The target is a bacterial iron-sulfur cluster assembly accessory protein. Its binding site lies mostly along β-strands, where exposed backbone and aromatic side chains are flanked by acidic residues.

Target sequence: MSYAITLTEKAAEEFKQMQKEEKKEGYGIKFDIFPAGCSGFQYFMDFAKEADSSDETVESEGLKIFIPKESLPLVNDCKIDYIEDEDGFKIDNPNLTSGGGGCGSGGCGSCESGCGS

Starting minibinder, 93 residues: SNVLVIRVNGRTVVFRSDSRRALERMRRRIVAALRRRGVYNIVATLDPAREELTIEFDDPDGRIRVSGFAHDGFLYQNILFGDGTAIFFRVRQ

Nothing here is measured in a lab: the structures are computed, and each effect is judged from the predicted interface.

In the starting model, binder strands 5, 6 and 7 cover the target stretch from F41 to F47. Strand 7 also pairs with the backbone of target F89 and I91, while binder helix 1 lies beside target E86 and D87. This design is the current lead.

What happens when R90E reverses a charge on binder strand 7? Predicted binding is greatly reduced. R90 forms salt bridges with target E22 and D46 and rests against F47, whereas the variant has no reliable bound position. Glutamate probably turns attraction to this acidic patch into repulsion, and R90 stays.

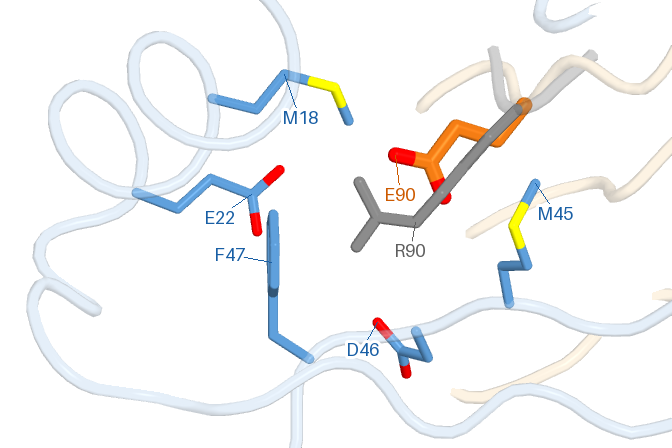
R90E near target M18, E22, D46 and F47, with the old side chain gray, the new one orange and target residues blue. These views use one predicted model apiece and draw its polar contacts as dashes; the text counts only contacts that most of the models share.

How does F74Y/T85L/I87Y, on binder strands 6 and 7, fare? The predicted effect is negative. Y74 hydrogen-bonds to target E22 where phenylalanine packed, L85 reaches target D92 as well as K90, and Y87 still touches K90. Binder R29 gains a hydrogen bond to the backbone of target E86, but R37 loses its salt bridge there and binder F89 leaves target D87. These mixed changes single out no cause, and the variant is dropped.

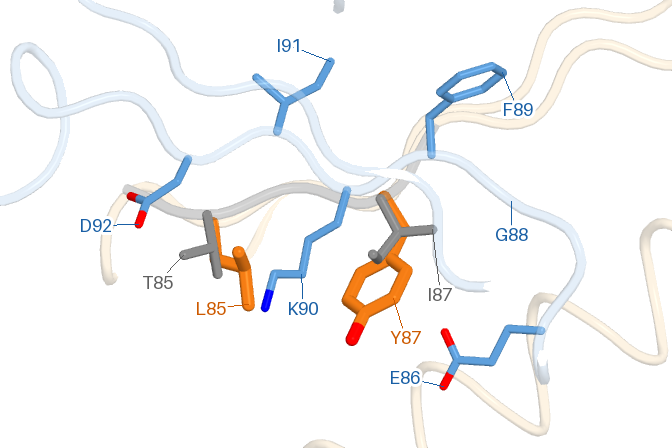
I87Y and T85L beside target E86, K90 and D92.

What about I87R alone, which puts a positive charge on strand 7? Predicted binding is improved. Isoleucine touches only target K90, while arginine also lies against target I83 and E86 and forms a salt bridge with E86. Binder R29 gains a hydrogen bond to the backbone of target D87. Arginine's reach and charge seem to outweigh the loss of the R37 salt bridge and of binder T85's packing against target K90. This variant becomes the current lead.

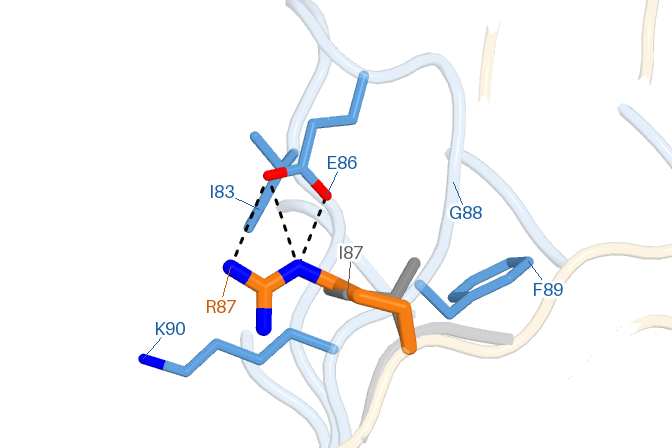
I87R with target I83, E86 and K90.

Does T85I/R87Q, on the same strand, help or hurt? It is predicted to be strongly deleterious. T85 only grazes target I91 and D92, whereas I85 meets target E86, G88 and K90, suggesting a shifted strand. Q87 hydrogen-bonds to the backbone of target D87 but lacks arginine's packing and salt bridge, and binder F89 loses target D87 and G88. The missing charge may matter, though either substitution could contribute. Neither is kept.

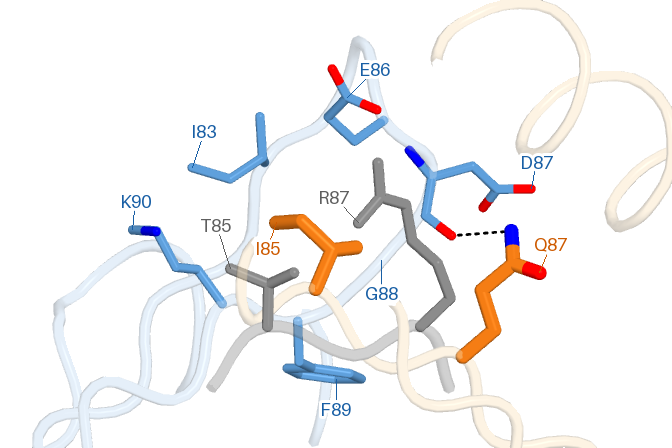
R87Q and T85I near target E86, D87 and K90, with the old binder laid onto the new pose.

What does a larger ring, H71W, do on binder strand 5? It sharply reduces predicted binding. Histidine sits against target F44, and with tryptophan the model cannot place the binder with confidence. The space beside F44 may be too tight for an indole, so H71 remains.

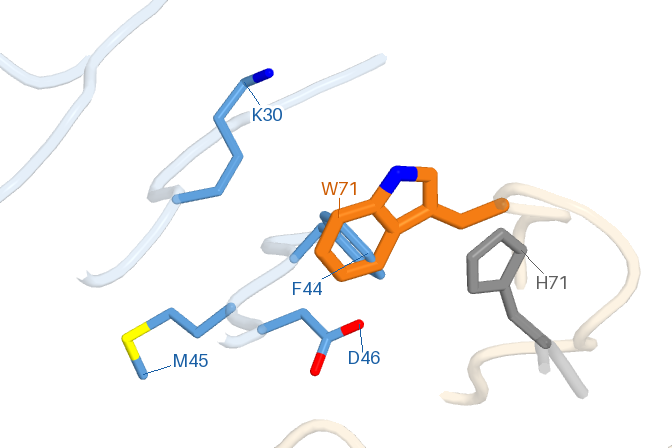
H71W near target F44, M45 and D46, with the variant laid onto the earlier pose.

How does strand 7 respond to T85W/A86Y/F88S? The predicted effect is strongly negative, and the current lead stands. T85 is peripheral, but binder A86 and F88 pair with the target backbone and both touch target Y43, with F88 also meeting target F44, M45 and F89. No dependable complex emerges. Removing the central ring and crowding the alanine's place are both plausible causes.

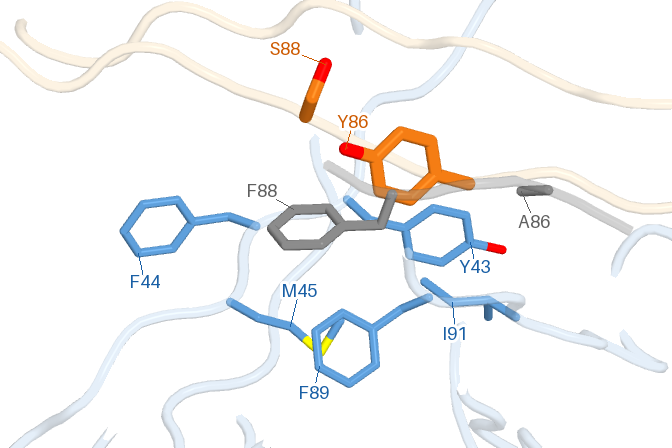
A86Y and F88S among target Y43, F44, M45, F89 and I91, overlaid on the earlier pose.

What follows from G84M, in the binder loop before strand 7? Predicted binding is greatly reduced. Glycine makes a backbone hydrogen bond with target N93, and with methionine the binder's placement becomes uncertain. The loop may need glycine's unusual backbone freedom, or may lack room for a side chain. G84 is retained.

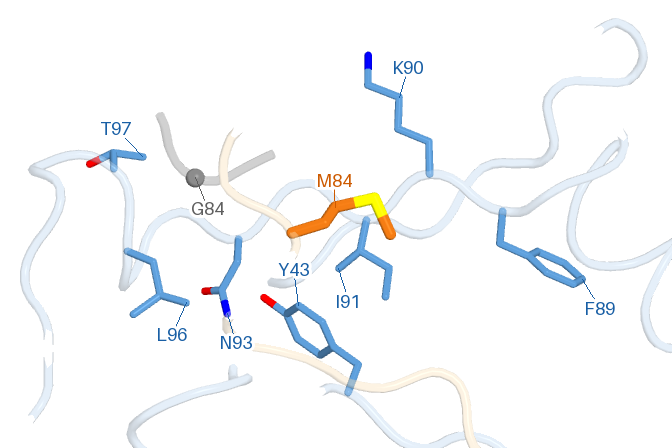
G84M near target I91, N93, L96 and T97, superposed on the earlier pose.

And G68H/F74N/F89R, spread over binder strands 5, 6 and 7? This variant is predicted to be highly deleterious and is set aside. In the current lead, G68 brushes target Q42, F74 leans on target E22, and binder F89 covers target D87 and G88. The variant has no trustworthy docked structure. Lost aromatic packing could be responsible, as could new bulk at position 68.

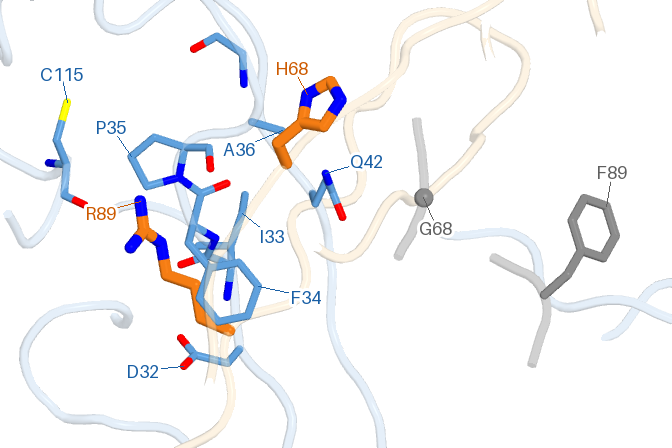
F89R and G68H laid onto the earlier pose, with target D32 to G37, Q42 and C115.

What comes of Y40T/E51R/D61N, in two binder loops and strand 4? The predicted effect is positive. None of these positions touches the target steadily, before or after, and binder F89 loses its contact with target D87, so the contacts do not explain the gain. A more positive overall charge might suit the acidic target. All three substitutions join the current lead.

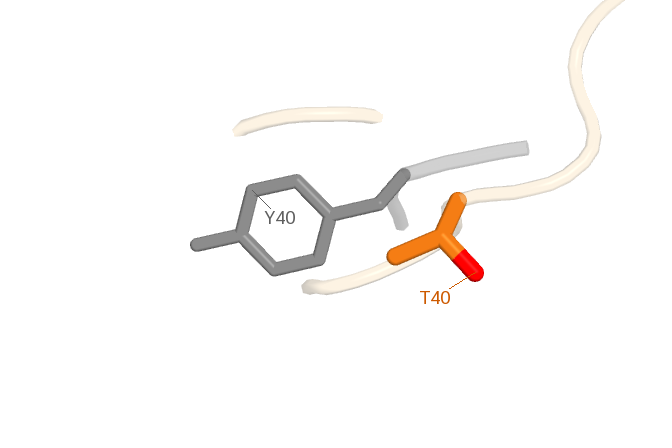
Y40T, with no target residue close enough to be drawn.

How does R25T/A33L/A86K, in binder helix 1 and strand 7, compare? Predicted binding is severely reduced. In the current lead, R25 forms a salt bridge with target D87, A33 touches target E86, and A86 tucks against target Y43. The variant finds no convincing fit, perhaps because a charge pair disappears or because longer side chains crowd the alanine sites. It is not carried forward.

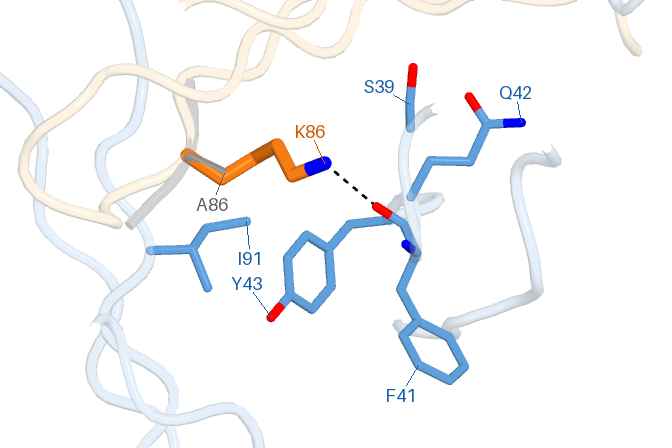
A86K beside target F41, Y43 and I91.

What is the effect of F15L/V66T, in binder strands 2 and 5? The pair is predicted to be beneficial. Neither position has a lasting target contact with either side chain, yet binder F89 now meets target E86 and D87, and R90 reaches target M18. Adjustments within the binder's fold may seat strand 7 better. This variant becomes the current lead.

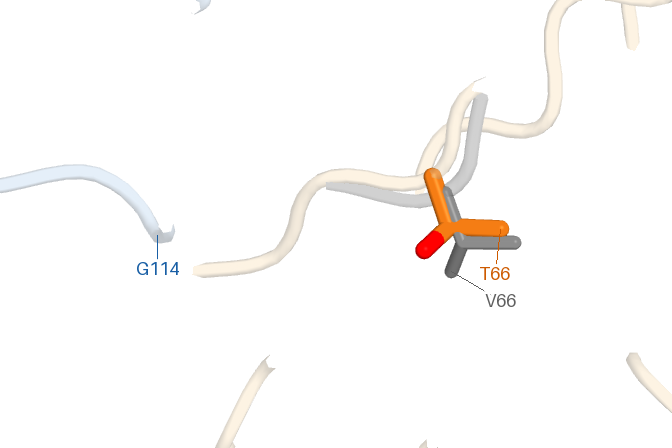
V66T with target G114.

Where does A33Y/R87L/R90Y, in helix 1 and strand 7, take the design? Its predicted effect is strongly negative, and it is discarded. Binder A33 sits against target E86, while R87 forms a salt bridge with E86 and R90 does so with target E22 and D46. The variant cannot be placed reliably. Neutral replacements cannot make those bridges, a likely cause, though tyrosine at position 33 may also crowd the target.

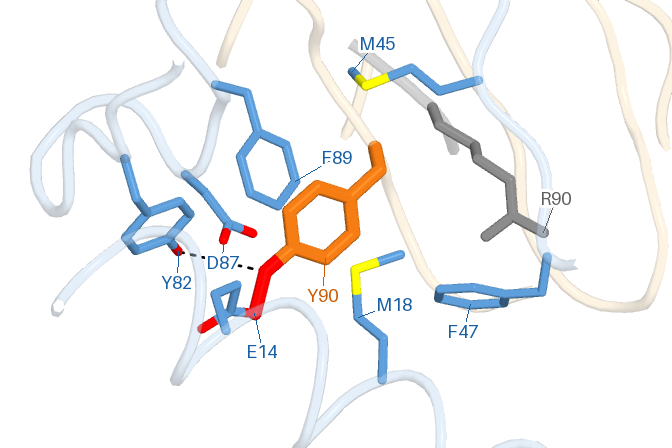
R90Y near target M18, M45 and F47.

What does A33M/Y76E/F89A do across binder helix 1 and strands 6 and 7? It greatly reduces predicted binding. M33 adds target G88 to its contact with E86, E76 trades packing on target F44 for a hydrogen bond to the M45 backbone, and A89 loses touch with the target. Despite new contacts from binder H71 and R90, packing is lost between binder L80 and target Y43, F88 and target F44, and R90 and target F47. Thinner coverage of these aromatics probably contributes, and the current lead stays.

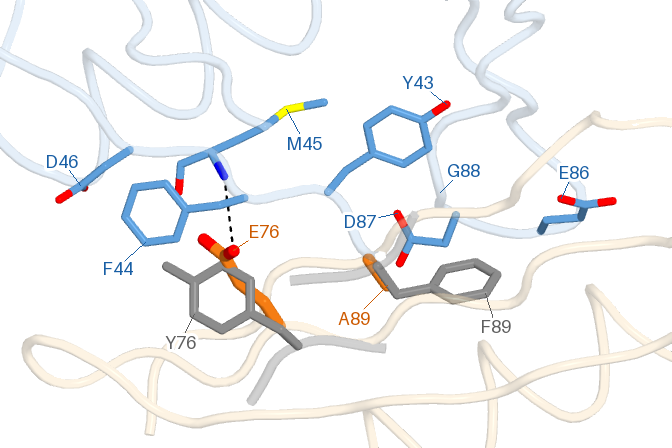
Y76E and F89A with target F44, M45, D46, E86, D87 and G88.

How about F69D/G82Q/R90A, in binder strand 5, a loop and strand 7? It is predicted to be severely deleterious and is not kept. F69 lies against target Q42, F44 and C115, G82 skims target L96 and G100, and R90 bridges target E22 and D46. The variant's bound arrangement is unresolved. Losing R90 fits the earlier result at that position, but exchanging a packed ring for an acid could also be costly.

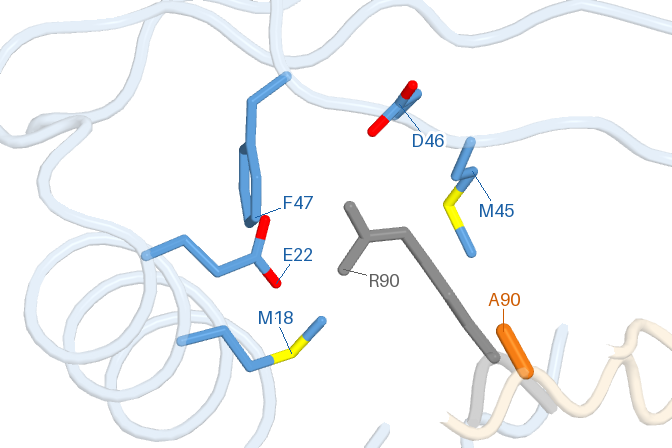
R90A near target M18, E22, D46 and F47, overlaid on the earlier pose.

What results from R29K/Y76Q/L80F, in binder helix 1 and strand 6? Predicted binding is reduced. K29 keeps arginine's contacts with target D87 and adds a salt bridge, Q76 keeps target F44 and hydrogen-bonds to the M45 backbone, and F80 adds target Q42 to F41 and Y43. However, binder F89 leaves target E86 and D87, and R90 leaves target M18. The local gains may come at strand 7's expense, and the current lead is retained.

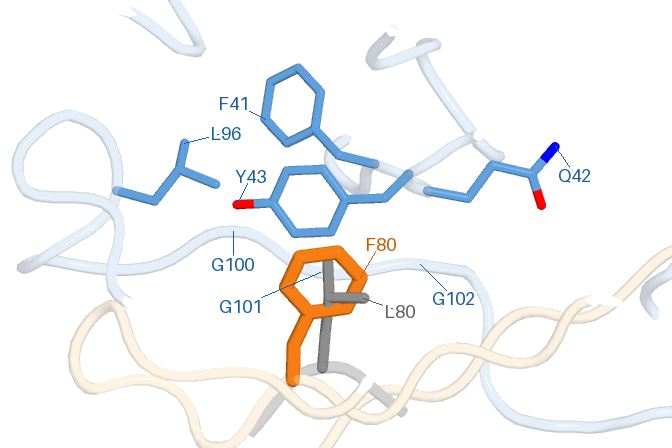
L80F beside target F41, Q42 and Y43.

Does N78F/G84N, in binder strand 6 and the following loop, change the picture? The predicted effect is large and negative, so neither substitution is kept. N78 packs against target Q42 and Y43 and hydrogen-bonds to the Y43 backbone, while G84 bonds to target N93. The variant yields no credible complex. A phenylalanine side chain cannot make that hydrogen bond, and asparagine, like methionine, may disturb the glycine loop.

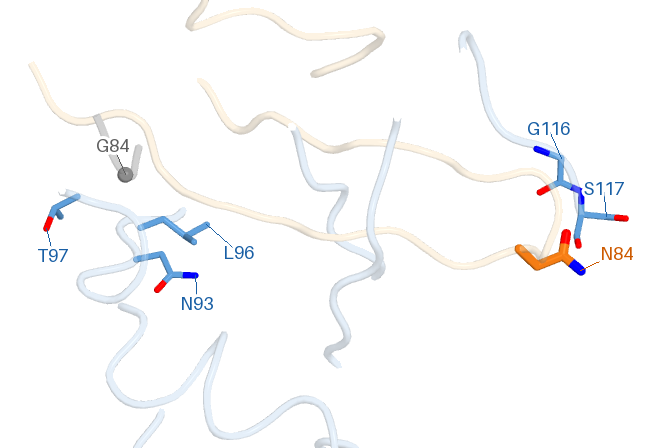
G84N near target N93, L96 and T97, laid onto the earlier pose.

The best design overall carries F15L/Y40T/E51R/D61N/V66T/I87R. Its interface is confidently modelled, and its predicted binding is greatly improved over the start.

Final sequence: SNVLVIRVNGRTVVLRSDSRRALERMRRRIVAALRRRGVTNIVATLDPARRELTIEFDDPNGRIRTSGFAHDGFLYQNILFGDGTARFFRVRQ

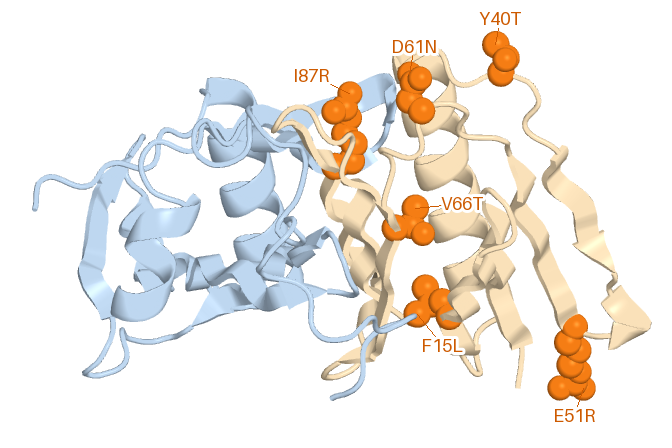
The whole final complex, with the target pale blue, the binder pale orange and side chains that differ from the start as orange spheres.

Against this target, the predictions favor a binder strand that pairs with the target backbone, framed by positive charge. Binder G84, A86 and F88 hydrogen-bond to target N93, I91 and F89, respectively. Arginine at binder position 87 reaches target E86, and arginine at 90 reaches target E22 and D46, while helix 1 arginines meet target D85 to D87. Single substitutions support R87, R90, G84 and, beside target F44, H71.

Combined substitutions suggest, less directly, keeping aromatics at binder positions 69, 74, 76, 88 and 89, small side chains at 33 and 86, and a hydrogen-bonding asparagine at 78. Substitutions away from the interface can also improve predicted binding. The predictions disfavor an acid at binder position 90, added bulk at 71 or 84, and variants that strip away aromatic packing, even when new hydrogen bonds appear in exchange.